# Nanobody variants against a bacterial RelE/StbE family addiction module toxin

Target toxin: MKYTITYTKAFKKDFKKLSPKDQEHTLEILTRLANGESLEPKYKDHALKGEYANCRDCHIRPDLVLIYRYNDDFLELVAMRISSHSEVF

Starting nanobody, numbered sequentially along the chain: QVQLVETGGGLVQPGGSLRLSCTASGFTFGSYVMHWVRQAPGKGLEWLSGIYSDGGDTFYADSVKGRFTISRDNAKNTLYLQMNSLQPDDTAVYFCAKLKVNLDIQPQYYWGQGTQVTVSS

Here is the predicted structure of the unmutated complex.
């Protein structure tokens, strides 16, 4: 993979709450992002502003949001959060 | 235990076509994303394609876009790869794969024994 994936403590806590299907789908998207792939438009992958500056948001499904960021200095993809839109924002 | 069995490989001439099959057991096949990967002689694994559990969304590596088509039949627990316009560089062992869900490691796959595809005149 182009980037190594790192998971924050918050992400790990979020991830444990997900169904097995949501867990697998989230990890699939992270793997694609770590390979440097662009996601299809339905995932609404975009840069965030404000509190989450330097982070990106994509929708694993309509109400399941992955917050992540790249750390290019270390070729690292950091998975920050995986939760409903209301719980993140 | 996850088991994946690939079939349908063989010898073809350049420009030819093959359809690979993968039968799955040991998990609820219809609930998971499935992938095809390959390993050419003396090379590492190359990811080729994936298909989401609902069968609607597919995605491909640039090296195979337009030539390879992934599909699935969840009723038969079977994954397919239609390969067209094959070239000698497509010579490899082809594996179907399922992602391991384990945050203590980097992403890894379950895969089967593979099926050999050889493209040669």
């Amino acid at each position: 993979m182009k980037y190594t994936i790192t998971y924050t403590k918050a992400f790990k806590k979020d991830f444990k709450k997900l169904s097995p299907k949501d867990q697998e789908h989230t990890l699939e998207i992270l793997t694609r992002l770590a390979n440097g792939e662009s996601l299809e438009p339905k995932y609404k992958d975009h840069a965030l502003k404000g509190e989450y500056a330097n982070c990106r948001d994509c929708h694993i499904r309509p109400d399941l949001v992955l917050i992540y960021r790249y750390n290019d200095d270390f070729l690292e993809l950091v998975a920050m959060r995986i939760s409903s839109h209301s719980e993140v924002f | 235990q996850v088991q994946l069995v690939e079939t349908g490989g063989g010898l073809v001439q350049p420009g030819g076509s093959l359809r690979l099959s993968c039968t799955a057991s040991g998990f609820t096949f219809g609930s998971y994303v499935m992938h095809w990967v390959r390993q050419a002689p003396g090379k590492g694994l190359e990811w080729l394609s994936g298909i989401y559990s609902d069968g609607g969304d597919t995605f491909y590596a640039d090296s195979v876009k337009g030539r390879f088509t992934i599909s699935r039949d969840n009723a038969k627990n079977t994954l397919y790869l239609q390969m067209n316009s094959l070239q000698p560089d497509d010579t490899a062992v082809y594996f179907c794969a399922k992602l391991k869900v384990n945050l203590d490691i980097q992403p890894q796959y379950y895969w089967g024994q593979g099926t050999q595809v050889t493209v040669s005149s």

All structures here are predicted, and effects on binding are computed from them rather than measured.

1. Asparagine in place of the binder's Thr58, isoleucine in place of Leu103 and serine in place of Tyr109 make predicted binding far worse than in the starting design, our first template. Leu103, in CDR3, lies against target Tyr7, Phe11, Lys12, Phe15 and Leu27, a largely hydrophobic patch, while the other two only graze the toxin. The variant has no reliable pose, and no single substitution can be blamed.

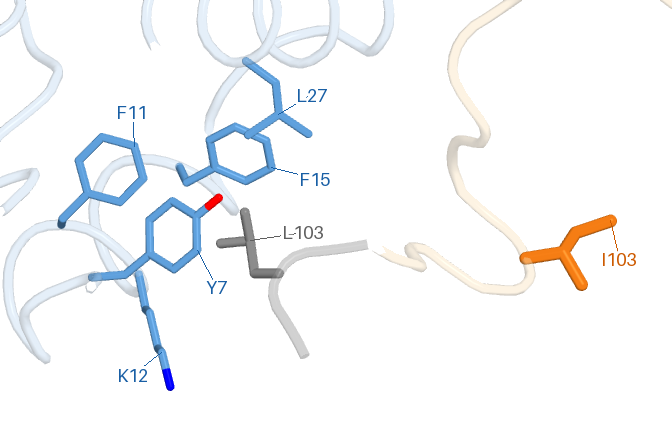
Isoleucine (orange) in place of Leu103 (gray), laid onto the template's pose, with target Tyr7, Phe11, Lys12, Phe15 and Leu27 in blue. These views use one predicted model apiece and draw its polar contacts as dashes; the text counts only contacts that most of the models share.

2. The mutant with threonine in place of Tyr52, lysine in place of Thr58 and isoleucine in place of Leu99 is expected to bind less avidly than the template. Tyr52 rests on target His25, and Leu99 on target Leu27 and Glu28. The β-branched replacements may fit this helix less well, but their placement is too uncertain to tell.

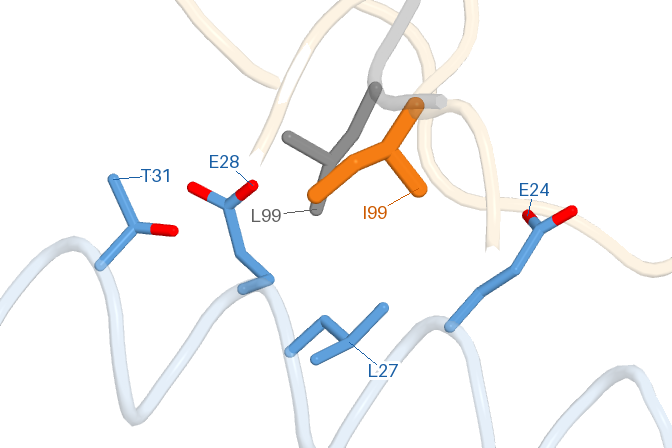
Isoleucine in place of Leu99, with target Glu24, Leu27, Glu28 and Thr31.

3. Proline in place of Tyr32 and arginine in place of Val33 stabilize the modelled complex. Both original CDR1 residues lean on target Glu24, which Pro32 only brushes. Arg33 loses valine's backbone hydrogen bond to that glutamate, but stays against target Glu28 and adds a salt bridge to it. The charge pairing plausibly outweighs the losses, though proline's share is unknown. This variant becomes the template.

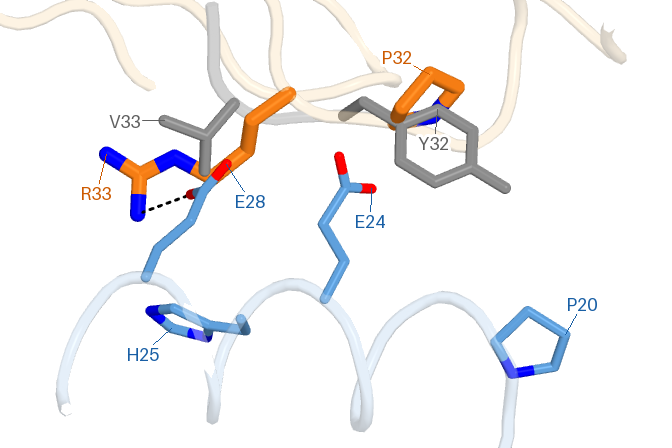
Arginine in place of Val33 and proline in place of Tyr32, with target Pro20, Glu24, His25 and Glu28.

4. With phenylalanine in place of Asp57 and tyrosine in place of Asn102, the variant is predicted to perform far worse than the template. Asp57, in CDR2, forms a salt bridge with target Lys42 that phenylalanine cannot make, and Asn102 just reaches target Leu27. Lost charge or added bulk could be responsible, but there is no dependable pose to check.

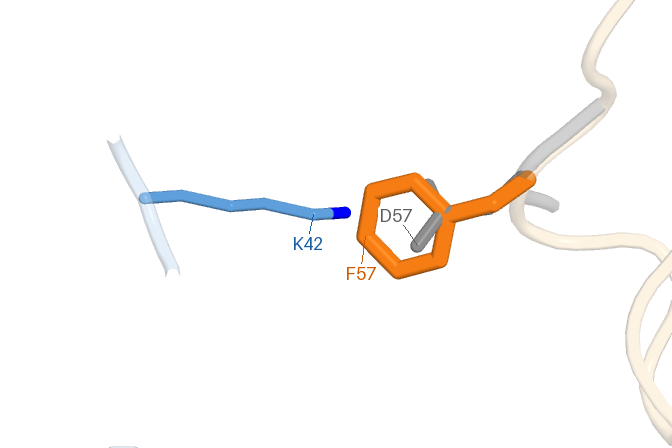
Phenylalanine in place of Asp57, laid onto the template's pose, with target Lys42.

5. Aspartate in place of Ser31 and tyrosine in place of Phe59 leave predicted binding about the same. Ser31 skims target Glu24, and aspartate adds only equally faint contacts with target Pro20 and Lys21. Phe59 grazes target Lys42, whereas tyrosine finds no consistent partner. Little is made or broken, and the template stays.

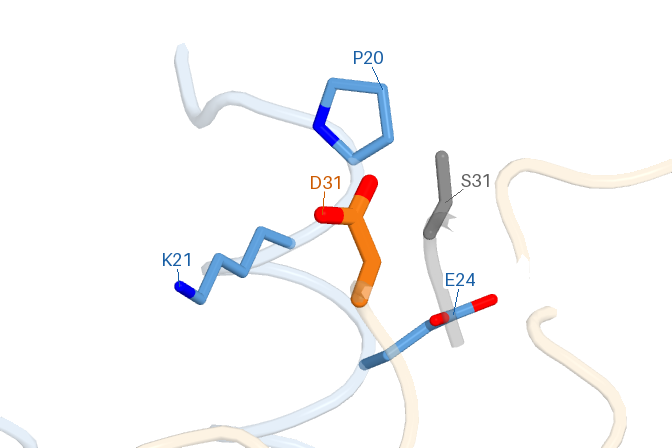
Aspartate in place of Ser31, with target Pro20, Lys21 and Glu24.

6. A mutant carrying valine in place of Pro32, arginine in place of Tyr52 and tyrosine in place of Gln106 is expected to bind far less avidly. Of these template residues, only Gln106 is well engaged, touching target Met1 and hydrogen bonding to the backbone of target Ile5. A slender amide may suit that strand better than a ring, although the variant cannot be placed with confidence.

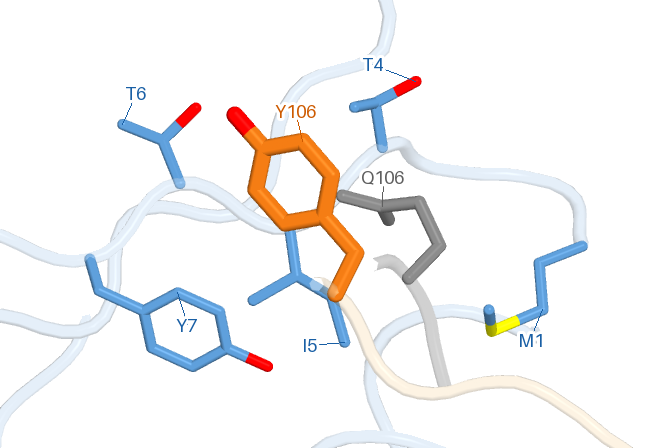
Tyrosine in place of Gln106, with target Met1, Thr4, Ile5, Thr6 and Tyr7.

7. Isoleucine in place of Leu103 and glutamate in place of Gln106 greatly destabilize the predicted complex. The first reshapes the side chain on the target's hydrophobic patch. The second puts a charge beside the backbone of target Ile5 and removes the amide's ability to donate a hydrogen bond. No convincing pose emerges, and their effects cannot be separated.

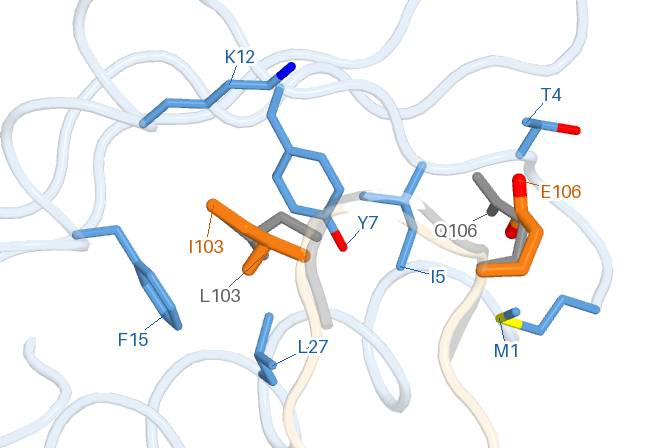
Isoleucine in place of Leu103 and glutamate in place of Gln106, with target Met1, Ile5, Tyr7, Phe15 and Leu27.

8. The variant with histidine in place of Pro32, asparagine in place of Arg33 and tyrosine in place of Asn102 performs far worse in prediction. Its pose is unresolved, but neutral asparagine cannot keep the salt bridge to target Glu28. Tyr102 also appears in variant 4, so crowding near target Leu27 is another possibility.

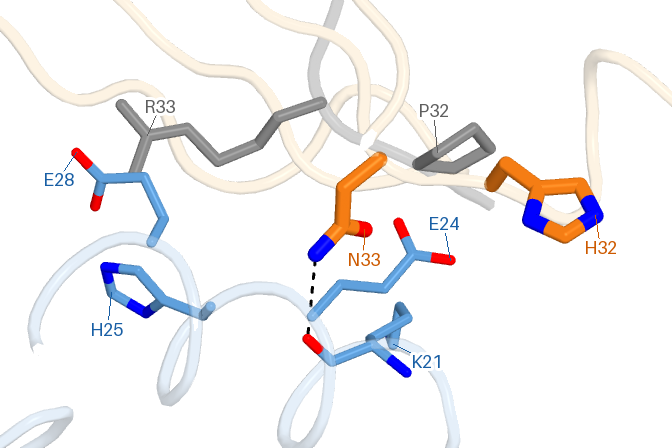
Asparagine in place of Arg33 and histidine in place of Pro32, with target Lys21, Glu24, His25 and Glu28.

9. Serine in place of Tyr52 and methionine in place of Pro107 make computed binding far worse. Tyr52 has no lasting contact in this template, whereas Pro107 nestles against target Met1, Ile5 and Thr31. Proline's compact ring may both fit there and brace CDR3, though the variant gives no trustworthy pose to confirm it.

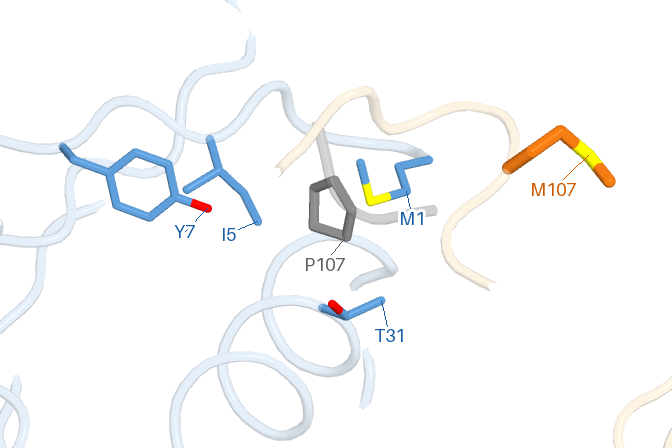
Methionine in place of Pro107, laid onto the template's pose, with target Met1, Ile5, Tyr7 and Thr31.

10. With leucine in place of Arg33, serine in place of His35, lysine in place of Tyr52 and phenylalanine in place of Leu99, the mutant is expected to bind far less avidly. The template surrounds target Glu28 with a salt bridge from Arg33, a hydrogen bond from His35 and packing from Leu99. Disturbing them together may be why no clear binding mode remains.

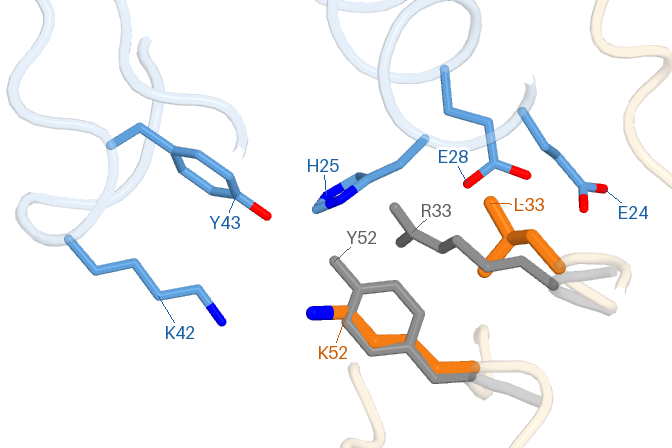
Leucine in place of Arg33 and lysine in place of Tyr52, laid onto the template's pose, with target Glu24, His25, Glu28, Lys42 and Tyr43.

11. Tyrosine in place of Leu99 and isoleucine in place of Leu103 strongly destabilize the modelled complex. Both leucines meet target Leu27. As with phenylalanine in variant 10, a ring at binder position 99 may be too bulky, but the pose is uncertain and neither variant isolates that change.

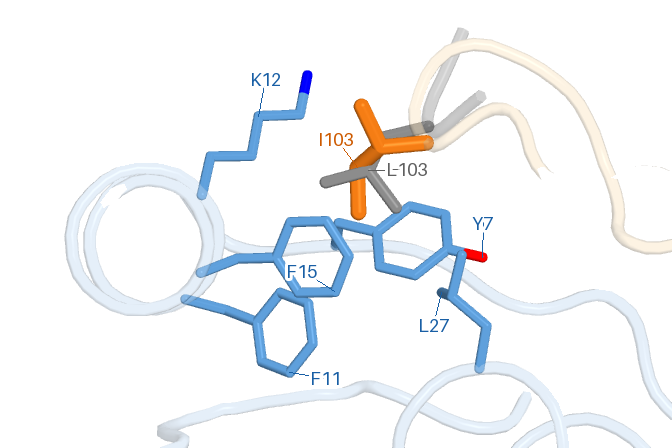
Isoleucine in place of Leu103, with target Tyr7, Phe11, Lys12, Phe15 and Leu27.

12. The variant with asparagine in place of both Arg33 and Tyr52, and glycine in place of Ser53, is predicted to perform worse than the template. Asn33 contacts target Glu24 and Glu28, making a backbone hydrogen bond to the first and a hydrogen bond to the second, while binder Gln106 gains packing against target Ile5. Position 52 stays disengaged, and Gly53 loses serine's light touch on target Lys21. The new contacts perhaps fail to repay the lost salt bridge or a looser CDR2.

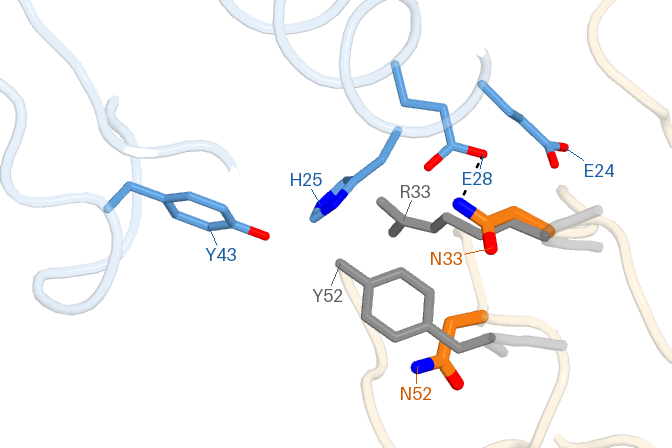
Asparagine in place of Arg33 and Tyr52, with target Glu24, His25, Glu28 and Tyr43.

13. Arginine in place of Ser31, asparagine in place of Leu99 and isoleucine in place of Gln106 make predicted binding far worse. Ser31 is peripheral, but the other substitutions put a polar group where leucine meets target Leu27 and a hydrocarbon where glutamine bonds to the target's Ile5 backbone. Either mismatch could explain the lack of a credible pose.

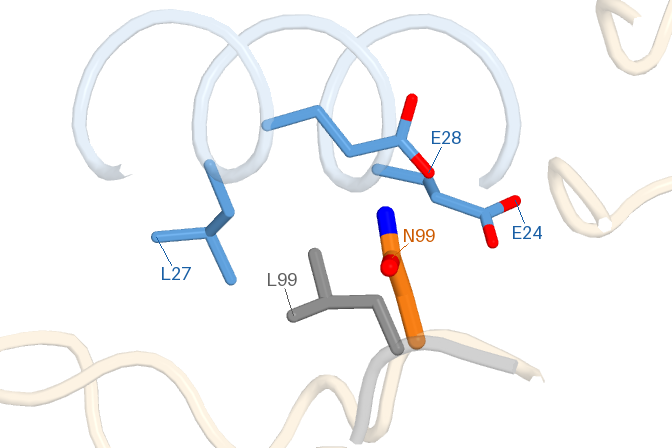
Asparagine in place of Leu99, laid onto the template's pose, with target Glu24, Leu27 and Glu28.

14. The mutant with phenylalanine in place of both Arg33 and Tyr109, tyrosine in place of Phe59 and isoleucine in place of Leu103 is expected to bind more avidly, and becomes the template. Phe33 gives up the salt bridge but lies across target His25 and Glu28. Tyr59 now meets target Glu40 and hydrogen bonds to target Lys42 and Tyr43, which it does not do in variant 5. Binder Tyr52 gains contact with target Lys21, and Phe109 brushes target Glu28. Ile103 keeps the hydrophobic patch except target Phe11, so isoleucine is tolerable here despite its presence in earlier poor variants. The gain belongs to the whole set.

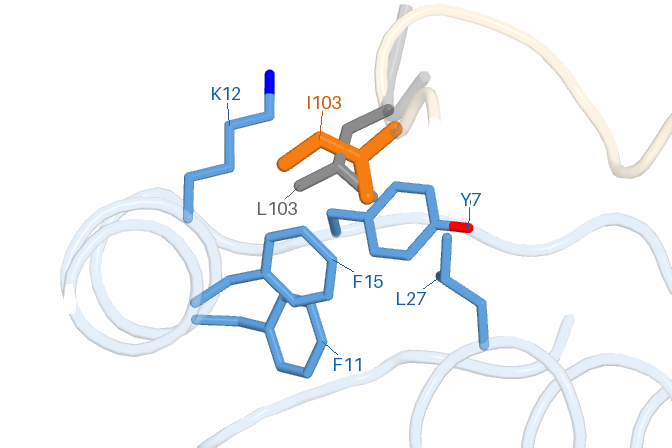
Isoleucine in place of Leu103, with target Tyr7, Phe11, Lys12, Phe15 and Leu27.

15. Asparagine in place of Tyr52, aspartate in place of Tyr59 and alanine in place of Val101 greatly destabilize the computed complex. Asp59 forms salt bridges with target Arg32 and Lys42, and its neighbours add backbone hydrogen bonds, but it sits near the like charge of target Glu40. Asn52 loses tyrosine's packing against target Lys21 and His25. Target Glu24 loses its contact with binder position 101 and its salt bridge to binder Lys98, while binder Leu99 and Ile103 both leave target Leu27. The losses along the helix seem to outweigh the polar gains.

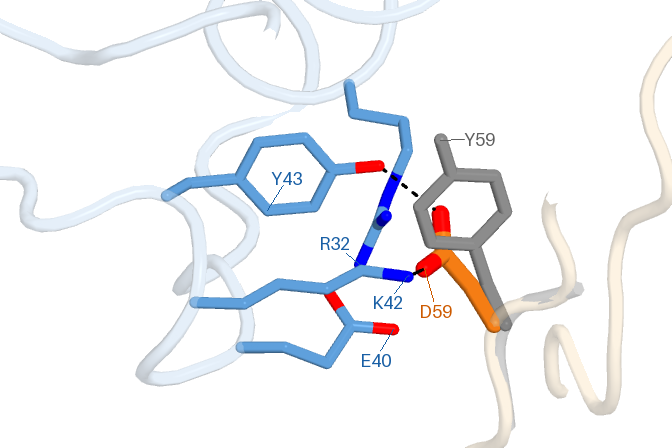
Aspartate in place of Tyr59, the template laid onto the new pose, with target Arg32, Glu40, Lys42 and Tyr43.

16. With aspartate in place of Ser31, valine in place of Phe33 and leucine in place of Ile103, the variant is predicted to perform better and becomes the template. Asp31 keeps serine's contact with target Lys21, adding target Pro20 and a backbone hydrogen bond to target His25. Val33 retains target Glu28 but leaves that histidine, which now also bonds to binder Ser53. Leu103 regains target Phe11 while losing Leu27. Binder Tyr59 shifts from target Glu40 and Lys42 to Arg32, and binder Gln106 picks up target Thr4. A closer fit of CDR1 and CDR3 may underlie the gain.

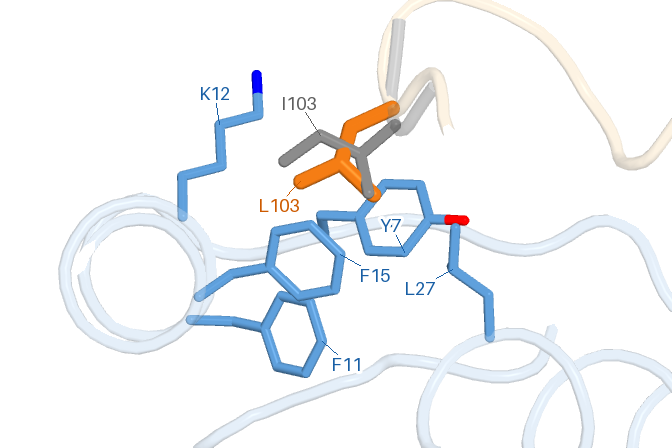
Leucine in place of Ile103, with target Tyr7, Phe11, Lys12, Phe15 and Leu27.

17. Proline in place of Gly30, histidine in place of Tyr59, isoleucine in place of Gln106 and alanine in place of Pro107 make predicted binding far worse. Gly30 only grazes target Lys21, but Tyr59 rests on target Arg32, and Gln106 and Pro107 hold the target's N-terminal strand. Losing the amide and the proline ring probably loosens that hold, though no reliable pose shows it.

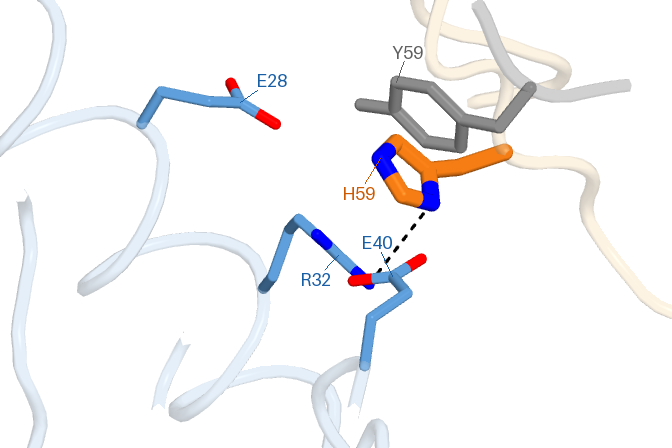
Histidine in place of Tyr59, with target Glu28, Arg32 and Glu40.

The best design is variant 16, predicted to bind far better than the start, with moderate confidence in its interface. It differs from the start by Asp31, Pro32, Tyr59 and Phe109.

Final nanobody: QVQLVETGGGLVQPGGSLRLSCTASGFTFGDPVMHWVRQAPGKGLEWLSGIYSDGGDTYYADSVKGRFTISRDNAKNTLYLQMNSLQPDDTAVYFCAKLKVNLDIQPQFYWGQGTQVTVSS

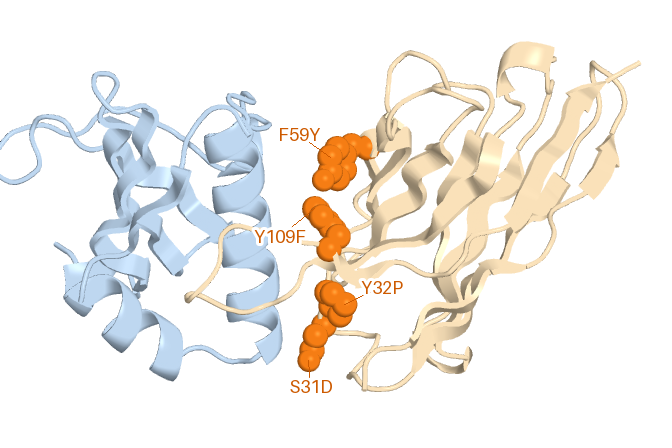
The final complex, target pale blue and binder pale orange, with side chains that differ from the start as orange spheres.

The predictions favor an aliphatic CDR3, with Leu99 and Val101 against the helix bearing target Leu27, and Leu103 on target Tyr7, Phe11 and Phe15, where isoleucine can also serve. At the target's N-terminal strand they favor the amide of Gln106 and the ring of Pro107.

Around this core, they favor complementary polar partners: binder His35 for target Glu28, Lys98 for target Glu24, Asp57 for target Lys42, and Asp31 and Ser53 for target His25. Aromatic residues suit binder positions 52 and 59, while position 33 accepts valine, arginine or phenylalanine, depending on its company.

They disfavor combinations that put a ring or polar group at binder position 99, add bulk at 102, replace Asp57, Gln106 or Pro107, or trade helix packing for peripheral salt bridges. Since every variant carries several substitutions, each single-position preference remains an inference.